Swapping side chains on a minibinder for a bacterial anti-sigma factor antagonist

The target is a bacterial anti-sigma factor antagonist.

Target sequence: MLNGDSIMEEKQINFTEKDINEVTVMCIKDERLDSRISHLYKQEFVKMKDAGIHDVVVDLSDVDFIDSSGLGSLLLGRRLFTADEGDLRIVGAHEKVSKMFEIAKLDRVFEFFDDLDSAVESFNEADV

Starting binder: PSEEEEEEEEIEEIAEELAMAWNFLKHGRESQFQQVLDDLGPSPRLRRNIRRHMREHLGESPEEMEELYRRIAERVYEELRRRRQ

The two are predicted to dock like this:
């Protein structure tokens, strides 16, 4: 029972996680994915890799702001998962967040999807 | 993976973050540029050298910049590794 465990990640980051067809979907509920919390998301991605998770969708639909630290955390996650022949794919990035990916030239690094089902199904399409 | 492959992956991680930094600087996003360097954690001297080199190359093509990112990333990697012993 984890009820009484107010560990750092529960107090300092807010996300939900679920599995859909063996793809792990992380729904970030923090409105700002920035330097205040990006290190905690890095730790979470490491935990996921250590648990053998490598097909990941990050849902950014509730995220209103991302900065370079937040982008860096997603980059780390993607590298961890691609090392195990998986990926970190993005759904729900709205226009302002997508612009930050573009400015950083990460729009070609990540795969972006408009809806969760398309992102999850993308892991079944091809080995490239 | 071999120790050589692990070192290469770390250098590539740093190079990706340096590419972010340069793109932010190129687009006038000074605070985002500085935040990338803060997160990487190079010494103050190396940080100043990185900023100077990037400002000198704002007009370069992405391909030319990739070689610069790699060289700088190797310097950052060596500095960080030496501090960890």
């Amino acid at each position: 029972m984890l009820n009484g465990d107010s560990i750092m990640e529960e107090k300092q980051i807010n996300f939900t996680e679920k599995d859909i067809n063996e793809v792990t979907v992380m729904c970030i509920k923090d409105e700002r994915l920035d330097s205040r919390i990006s290190h905690l998301y890095k730790q979470e991605f490491v935990k996921m890799k250590d648990a053998g998770i490598h097909d990941v969708v990050v849902d950014l639909s509730d995220v209103d702001f991302i900065d370079s630290s937040g982008l860096g955390s997603l980059l780390l996650g993607r590298r961890l998962f691609t090392a195990d022949e998986g990926d970190l794919r993005i759904v729900g990035a709205h226009e302002k967040v997508s612009k930050m990916f573009e400015i950083a030239k990460l729009d070609r690094v990540f795969e972006f999807f408009d809806d969760l089902d398309s992102a999850v199904e993308s892991f079944n399409e091809a080995d490239v | 993976p071999s120790e050589e492959e692990e070192e290469e992956e770390e250098i590539e991680e740093i190079a990706e973050e340096l590419a972010m930094a340069w793109n932010f600087l190129k687009h006038g996003r000074e605070s985002q540029f500085q935040q990338v360097l803060d997160d990487l954690g190079p010494s103050p001297r190396l940080r100043r050298n990185i900023r100077r080199h990037m400002r000198e190359h704002l007009g370069e093509s992405p391909e030319e910049m990739e070689e610069l990112y790699r060289r700088i990333a190797e310097r950052v990697y060596e500095e960080l590794r030496r501090r960890r012993q």

Every structure and binding outcome here comes from computation, and nothing has been measured.

1. For E16M/E67G, predicted binding holds steady, and the starting design remains our template. Glu16, on the binder's first helix, lies against the target's Arg79 and forms a salt bridge with it. Methionine gives up that charge pair and rests on the target's Val109, which may compensate. Binder position 67, on helix 4, has no lasting contact either way.

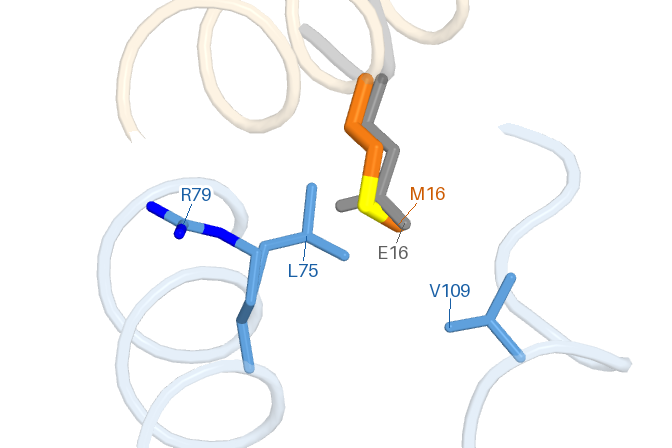
E16M with target Leu75, Arg79 and Val109, showing the old side chain in gray, the new one in orange and target residues in blue. Here and below, any dashes link polar atoms that lie close in one sampled model; the description keeps to bonds found in a majority of the models.

2. With A19R, the binder likely ranks far below the template, and we set the variant aside. Ala19, in helix 1, has no regular contact with the target, yet with arginine there the complex cannot be placed reliably. The contacts don't explain this, though a long, charged side chain may fit poorly where a methyl group sat.

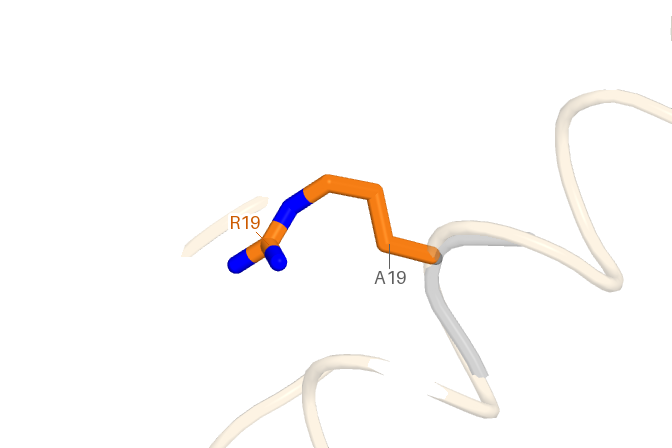
A19R laid onto the earlier design's pose, with no target residue close enough to draw.

3. With Q32L, predicted binding deteriorates sharply, so we keep the template. Gln32, on binder helix 2, nestles against the target's Asp67, Ser68 and Met100, and hydrogen-bonds with both the side chain and backbone of Ser68. The leucine variant has no dependable pose. Leucine's side chain cannot form hydrogen bonds, which suggests that this spot needs more than hydrophobic bulk.

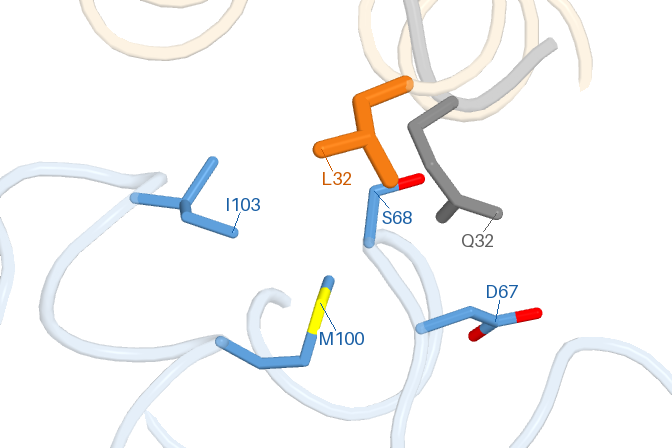
Q32L with target Asp67, Ser68, Met100 and Ile103.

4. The E16M variant, now on its own, is predicted to bind about as tightly as the template, which stays. The binder's salt bridge from position 16 to target Arg79 goes again, and this time methionine settles against the target's Leu75. Apparently a flexible, nonpolar contact can stand in for the charge pair.

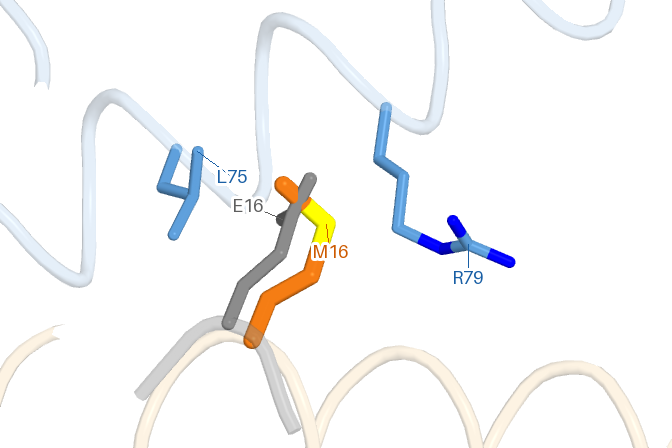
E16M with target Leu75 and Arg79.

5. The predicted binding outlook for E13D/D39N is strongly negative, and neither swap is kept. In the template, Glu13 on helix 1 leans on target Arg79, while Asp39 on helix 2 hydrogen-bonds to target Ser69. One swap shortens a side chain and the other removes a charge. The variant's pose is uncertain, and we cannot tell which change is responsible.

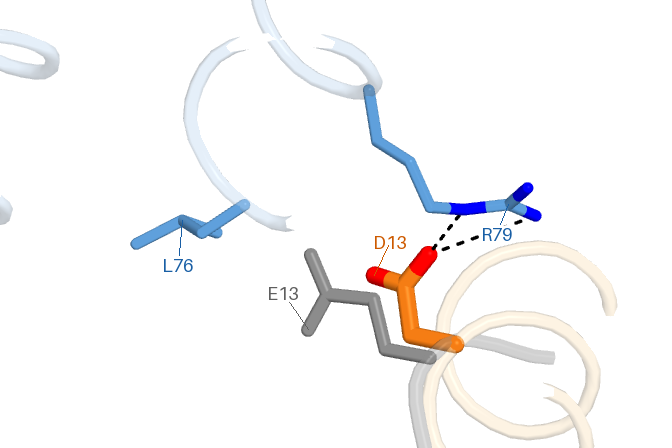
E13D with target Leu76 and Arg79.

6. For R75E, predicted binding is higher, and this variant becomes the template. Binder position 75 lies on helix 4 and makes no consistent target contact as arginine or as glutamate. The charge reversal could act through the binder's own fold or through longer-range electrostatics, but the contacts offer no explanation.

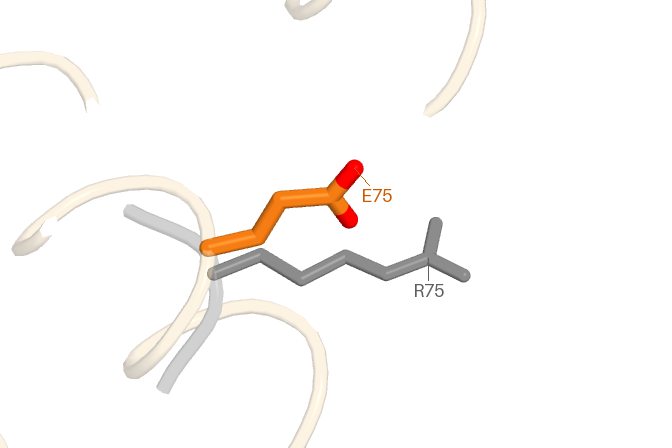
R75E, with no target residue near enough to appear.

7. With M20L/R29E, the binder likely ranks far below the template, and we drop both swaps. Met20, in helix 1, covers the target's Leu71, Leu75 and Ala104. Leucine keeps Ala104 and picks up Ser68, but loses both target leucines. Binder loop position 29 touches target Ile103 before and after, while the binder's Gln32 slips off target Met100. Poorer hydrophobic coverage is a plausible cause, although the charge reversal may also matter.

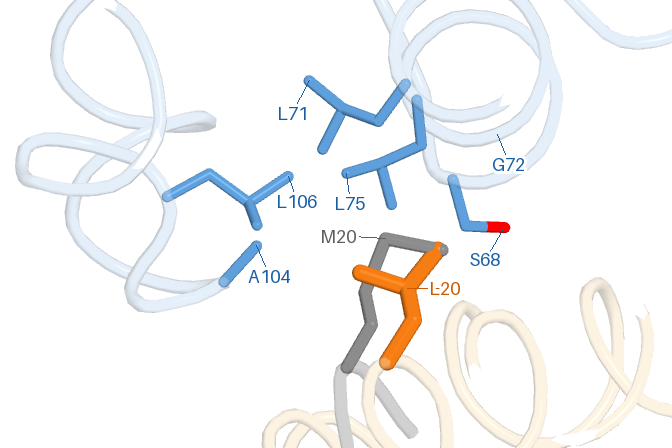
M20L with target Ser68, Leu71, Gly72, Leu75, Ala104 and Leu106.

8. With M54F/P62D, predicted binding improves, and both swaps enter the template. Binder position 54, in helix 3, has no lasting target contact in either form. On helix 4, Pro62 has none either, but aspartate there just grazes the target's Lys105 and Arg108, whose positive charges could suit it. The binder's Glu16 also gains packing against target Arg79. We cannot divide the credit between the swaps.

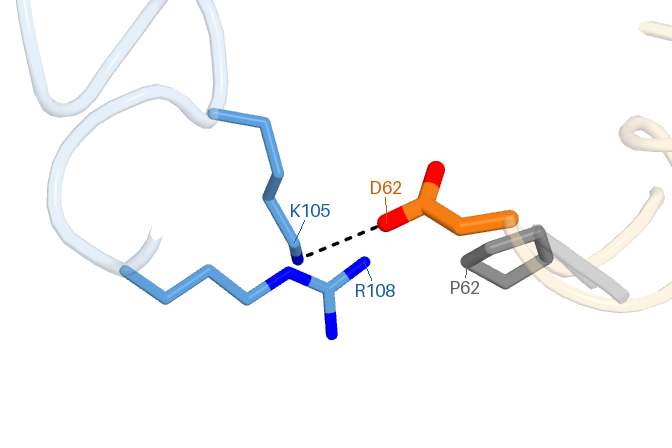
P62D with target Lys105 and Arg108.

9. The A19R variant of this newer template is predicted to bind less tightly, so the binder keeps Ala19. Neither side chain holds a contact with the target, but salt bridges disappear elsewhere on helix 1: binder Glu12 to target Arg79, and binder Glu17 to target Lys42. Arginine has now fared poorly on two backgrounds, perhaps by disturbing how this helix sits.

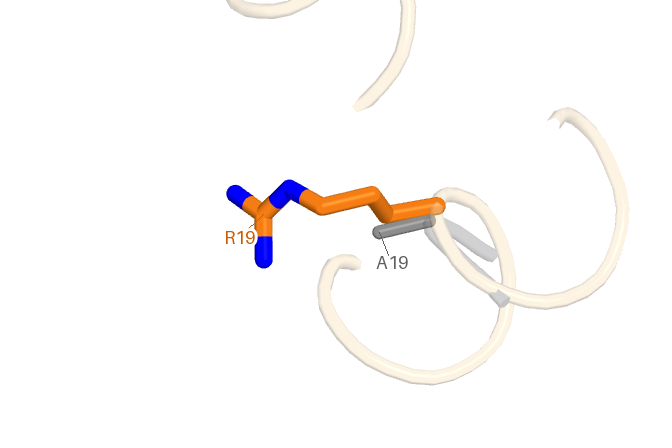
A19R, with no target residue within drawing range.

10. The predicted outlook for E17W/Q32M is much poorer binding, and the template stands. On helix 1, tryptophan replaces Glu17's salt bridge to target Lys42 with a contact on target Gly72. On helix 2, methionine at 32 still touches the target's Asp67 and Met100, but the hydrogen bonds to Ser68 are gone. That echoes Q32L, though the tryptophan may share the blame.

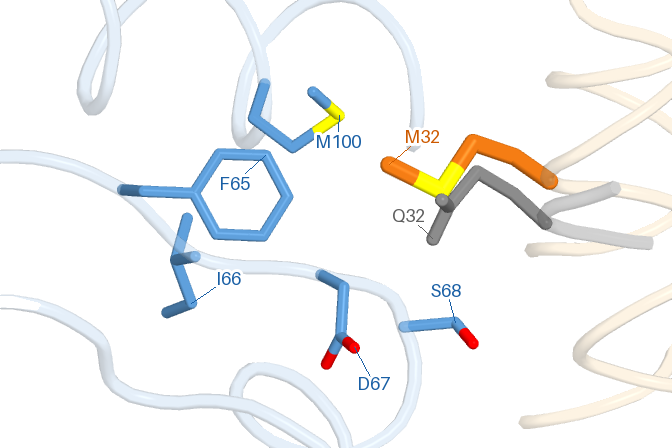
Q32M with target Phe65, Ile66, Asp67, Ser68 and Met100.

11. For E9D/E16W, predicted binding is much lower, and we discard the pair. Both swaps are on helix 1, where position 9 only brushes target Arg79 before and after. Tryptophan at 16 trades glutamate's contacts with the target's Leu75 and Arg79 for Val109, and binder Glu17 loses its salt bridge to target Lys42. Since methionine is tolerated at 16, the rigid ring is a likelier problem than the lost charge, but E9D could contribute.

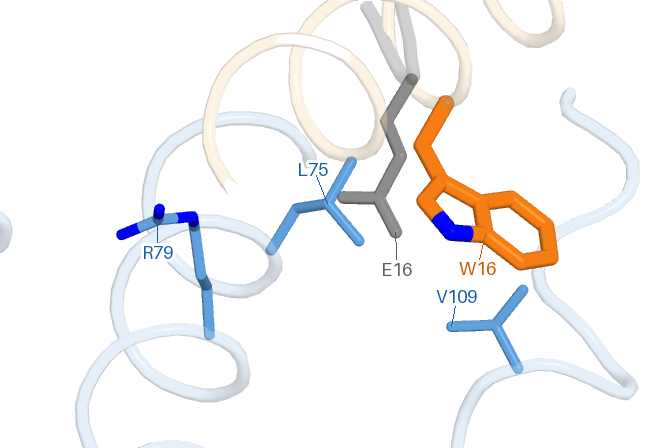
E16W with target Leu75, Arg79 and Val109.

12. With N23H/Q35E, the binder likely falls far below the template, which we retain. Asn23, on helix 1, rests against the target's Ala104 and Lys105. Gln35, on helix 2, hydrogen-bonds to the target's Asp67 and Ser68. No trustworthy pose emerges for the variant. Glutamate would put a negative charge beside Asp67, and histidine may be too bulky, but neither is tested alone.

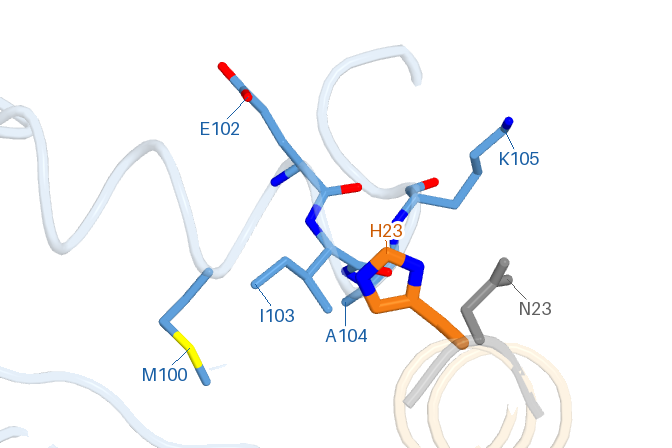
N23H laid onto the earlier design's pose, with target Met100, Glu102, Ile103, Ala104 and Lys105.

13. With E13L, predicted binding improves, giving us a new template. On binder helix 1, Glu13 lies against the target's Leu76 and Arg79 without forming a salt bridge. Leucine keeps both contacts and adds Leu75, so a nonpolar side chain seems the better match for this hydrophobic patch. Meanwhile, binder Gln35 exchanges a hydrogen bond to the backbone of target Ser68 for one to Ser69, and binder Glu17 lets go of target Lys42.

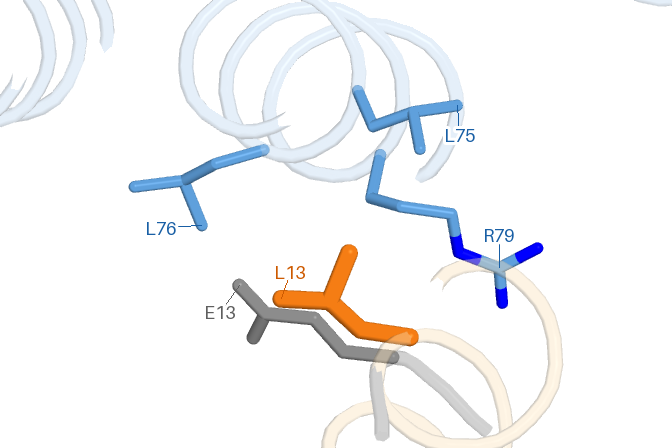
E13L with target Leu75, Leu76 and Arg79.

14. The Q32A variant is predicted to bind far less tightly than the template, so glutamine stays. The binder's Gln32 hydrogen-bonds with target Ser68 and presses against Met100, whereas alanine scarcely reaches Ser68. Alanine is too small to crowd the site, so the loss most likely reflects the missing hydrogen bonds and packing.

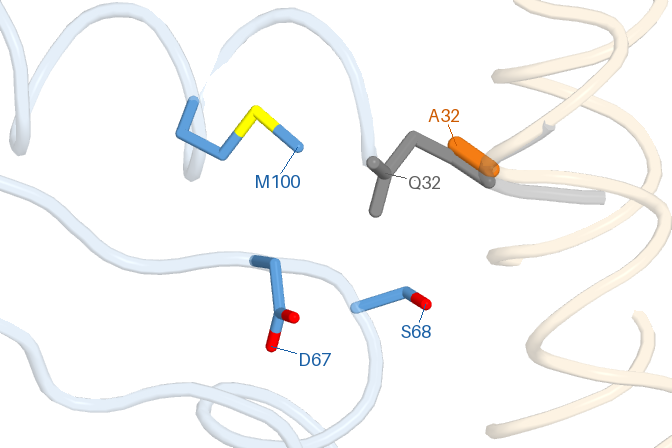
Q32A with target Asp67, Ser68 and Met100.

15. The predicted binding outlook for E17Q is neutral, and the template is unchanged. The binder's Glu17, on helix 1, now only skims the target's Gly72 and Leu75, and glutamine makes no lasting contact. With the salt bridge to target Lys42 already absent, this charge seems to contribute little.

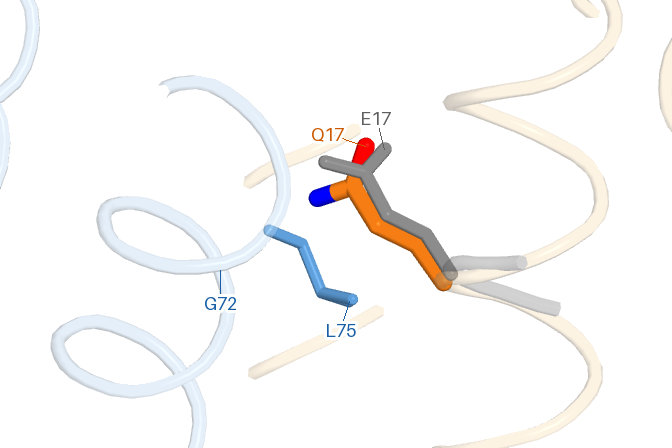
E17Q with target Gly72 and Leu75.

16. For L13F/N23Y, predicted binding is far lower, and we take neither swap forward. In helix 1, Leu13 fits against the target's Leu75, Leu76 and Arg79, while Asn23 touches target Ala104 and Lys105 and hydrogen-bonds to the Ala104 backbone. With aromatic rings at both positions, the binder cannot be placed with confidence. Either ring may be too large for its site.

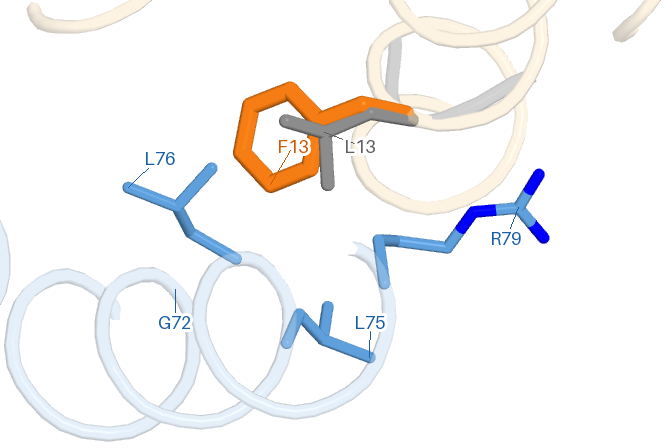
L13F laid onto the earlier design's pose, with target Gly72, Leu75, Leu76 and Arg79.

17. With E6R/G59E, the binder likely ranks above the template and takes its place. Binder position 6 is early in helix 1 and position 59 is in a loop, and neither holds a target contact before or after. Arginine might stabilize its glutamate-rich helix, but the contacts cannot account for the gain or assign it to either swap.

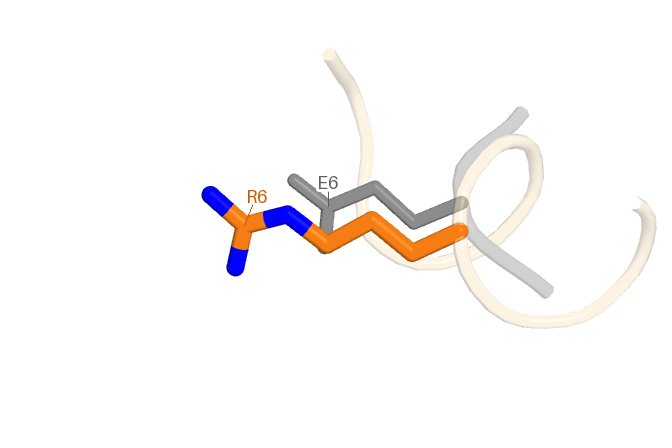
E6R, with no target residue close enough to show.

18. With M20I/Q32N, predicted binding deteriorates steeply, and we keep the template. Met20, on helix 1, sits against the target's Ser68, Leu71 and Ala104, and Gln32, on helix 2, hydrogen-bonds with target Ser68. The variant yields no reliable pose. Isoleucine is branched and less adaptable than methionine, and asparagine keeps the amide but shortens its reach, so either could be the cause.

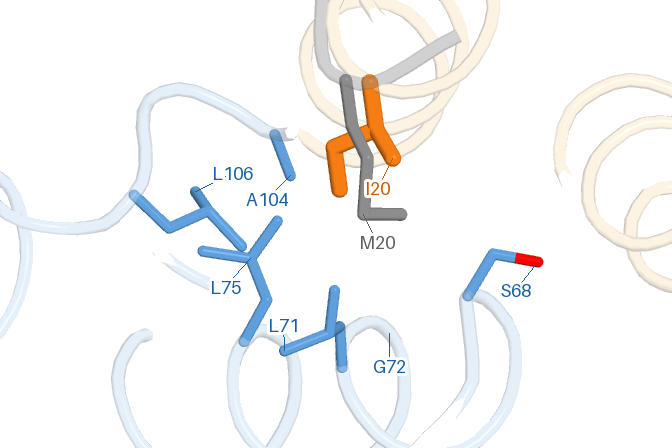
M20I with target Ser68, Leu71, Gly72, Leu75, Ala104 and Leu106.

The best design overall is variant 17, which carries E6R/E13L/M54F/G59E/P62D/R75E. It is predicted to bind far better than the starting design, and its interface is modelled with confidence.

Final binder: PSEEEREEEEIELIAEELAMAWNFLKHGRESQFQQVLDDLGPSPRLRRNIRRHFREHLEESDEEMEELYRRIAEEVYEELRRRRQ

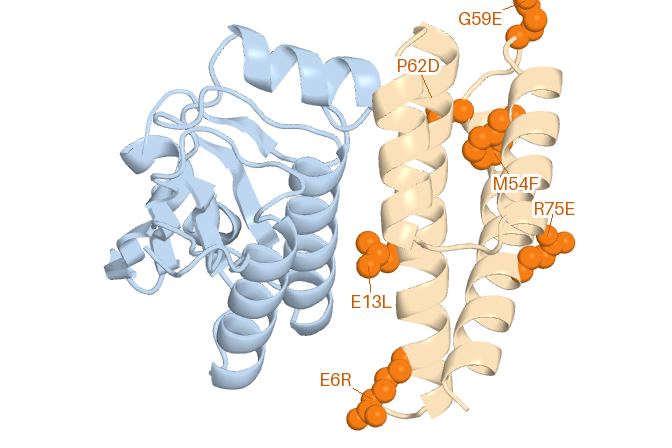
The whole final complex, with the target in pale blue, the binder in pale orange and side chains that differ from the start as orange spheres.

So what does this target want? The predictions favor nonpolar side chains from binder helix 1 on its hydrophobic surface: Leu13 on the target's Leu75 and Leu76, and Met20 on its Leu71 and Ala104. The binder's Phe24, never varied here, spans target Ser68, Leu71, Met100, Ile103 and Ala104. At the edge, binder Asn23 meets target Ala104 and Lys105, while binder His27 and Arg29 flank target Ile103.

The predictions also favor polar partners from helix 2 for the target's Asp67, Ser68 and Ser69, supplied by Gln32, Gln35 and Asp39. The evidence is clearest for Gln32, where leucine and alanine each bring a large predicted loss on their own. Binder Glu9, Glu12 and Glu16 pair with target Arg79, although methionine serves about as well at 16.

The models argue against replacing the binder's Gln32 or putting arginine at 19. More tentatively, because these swaps come in pairs, they discourage large rings at binder positions 13, 16, 17 and 23, branched side chains at 20, and a negative charge at 35. Finally, several predicted gains come from positions with little or no target contact, so the rest of the binder deserves attention too.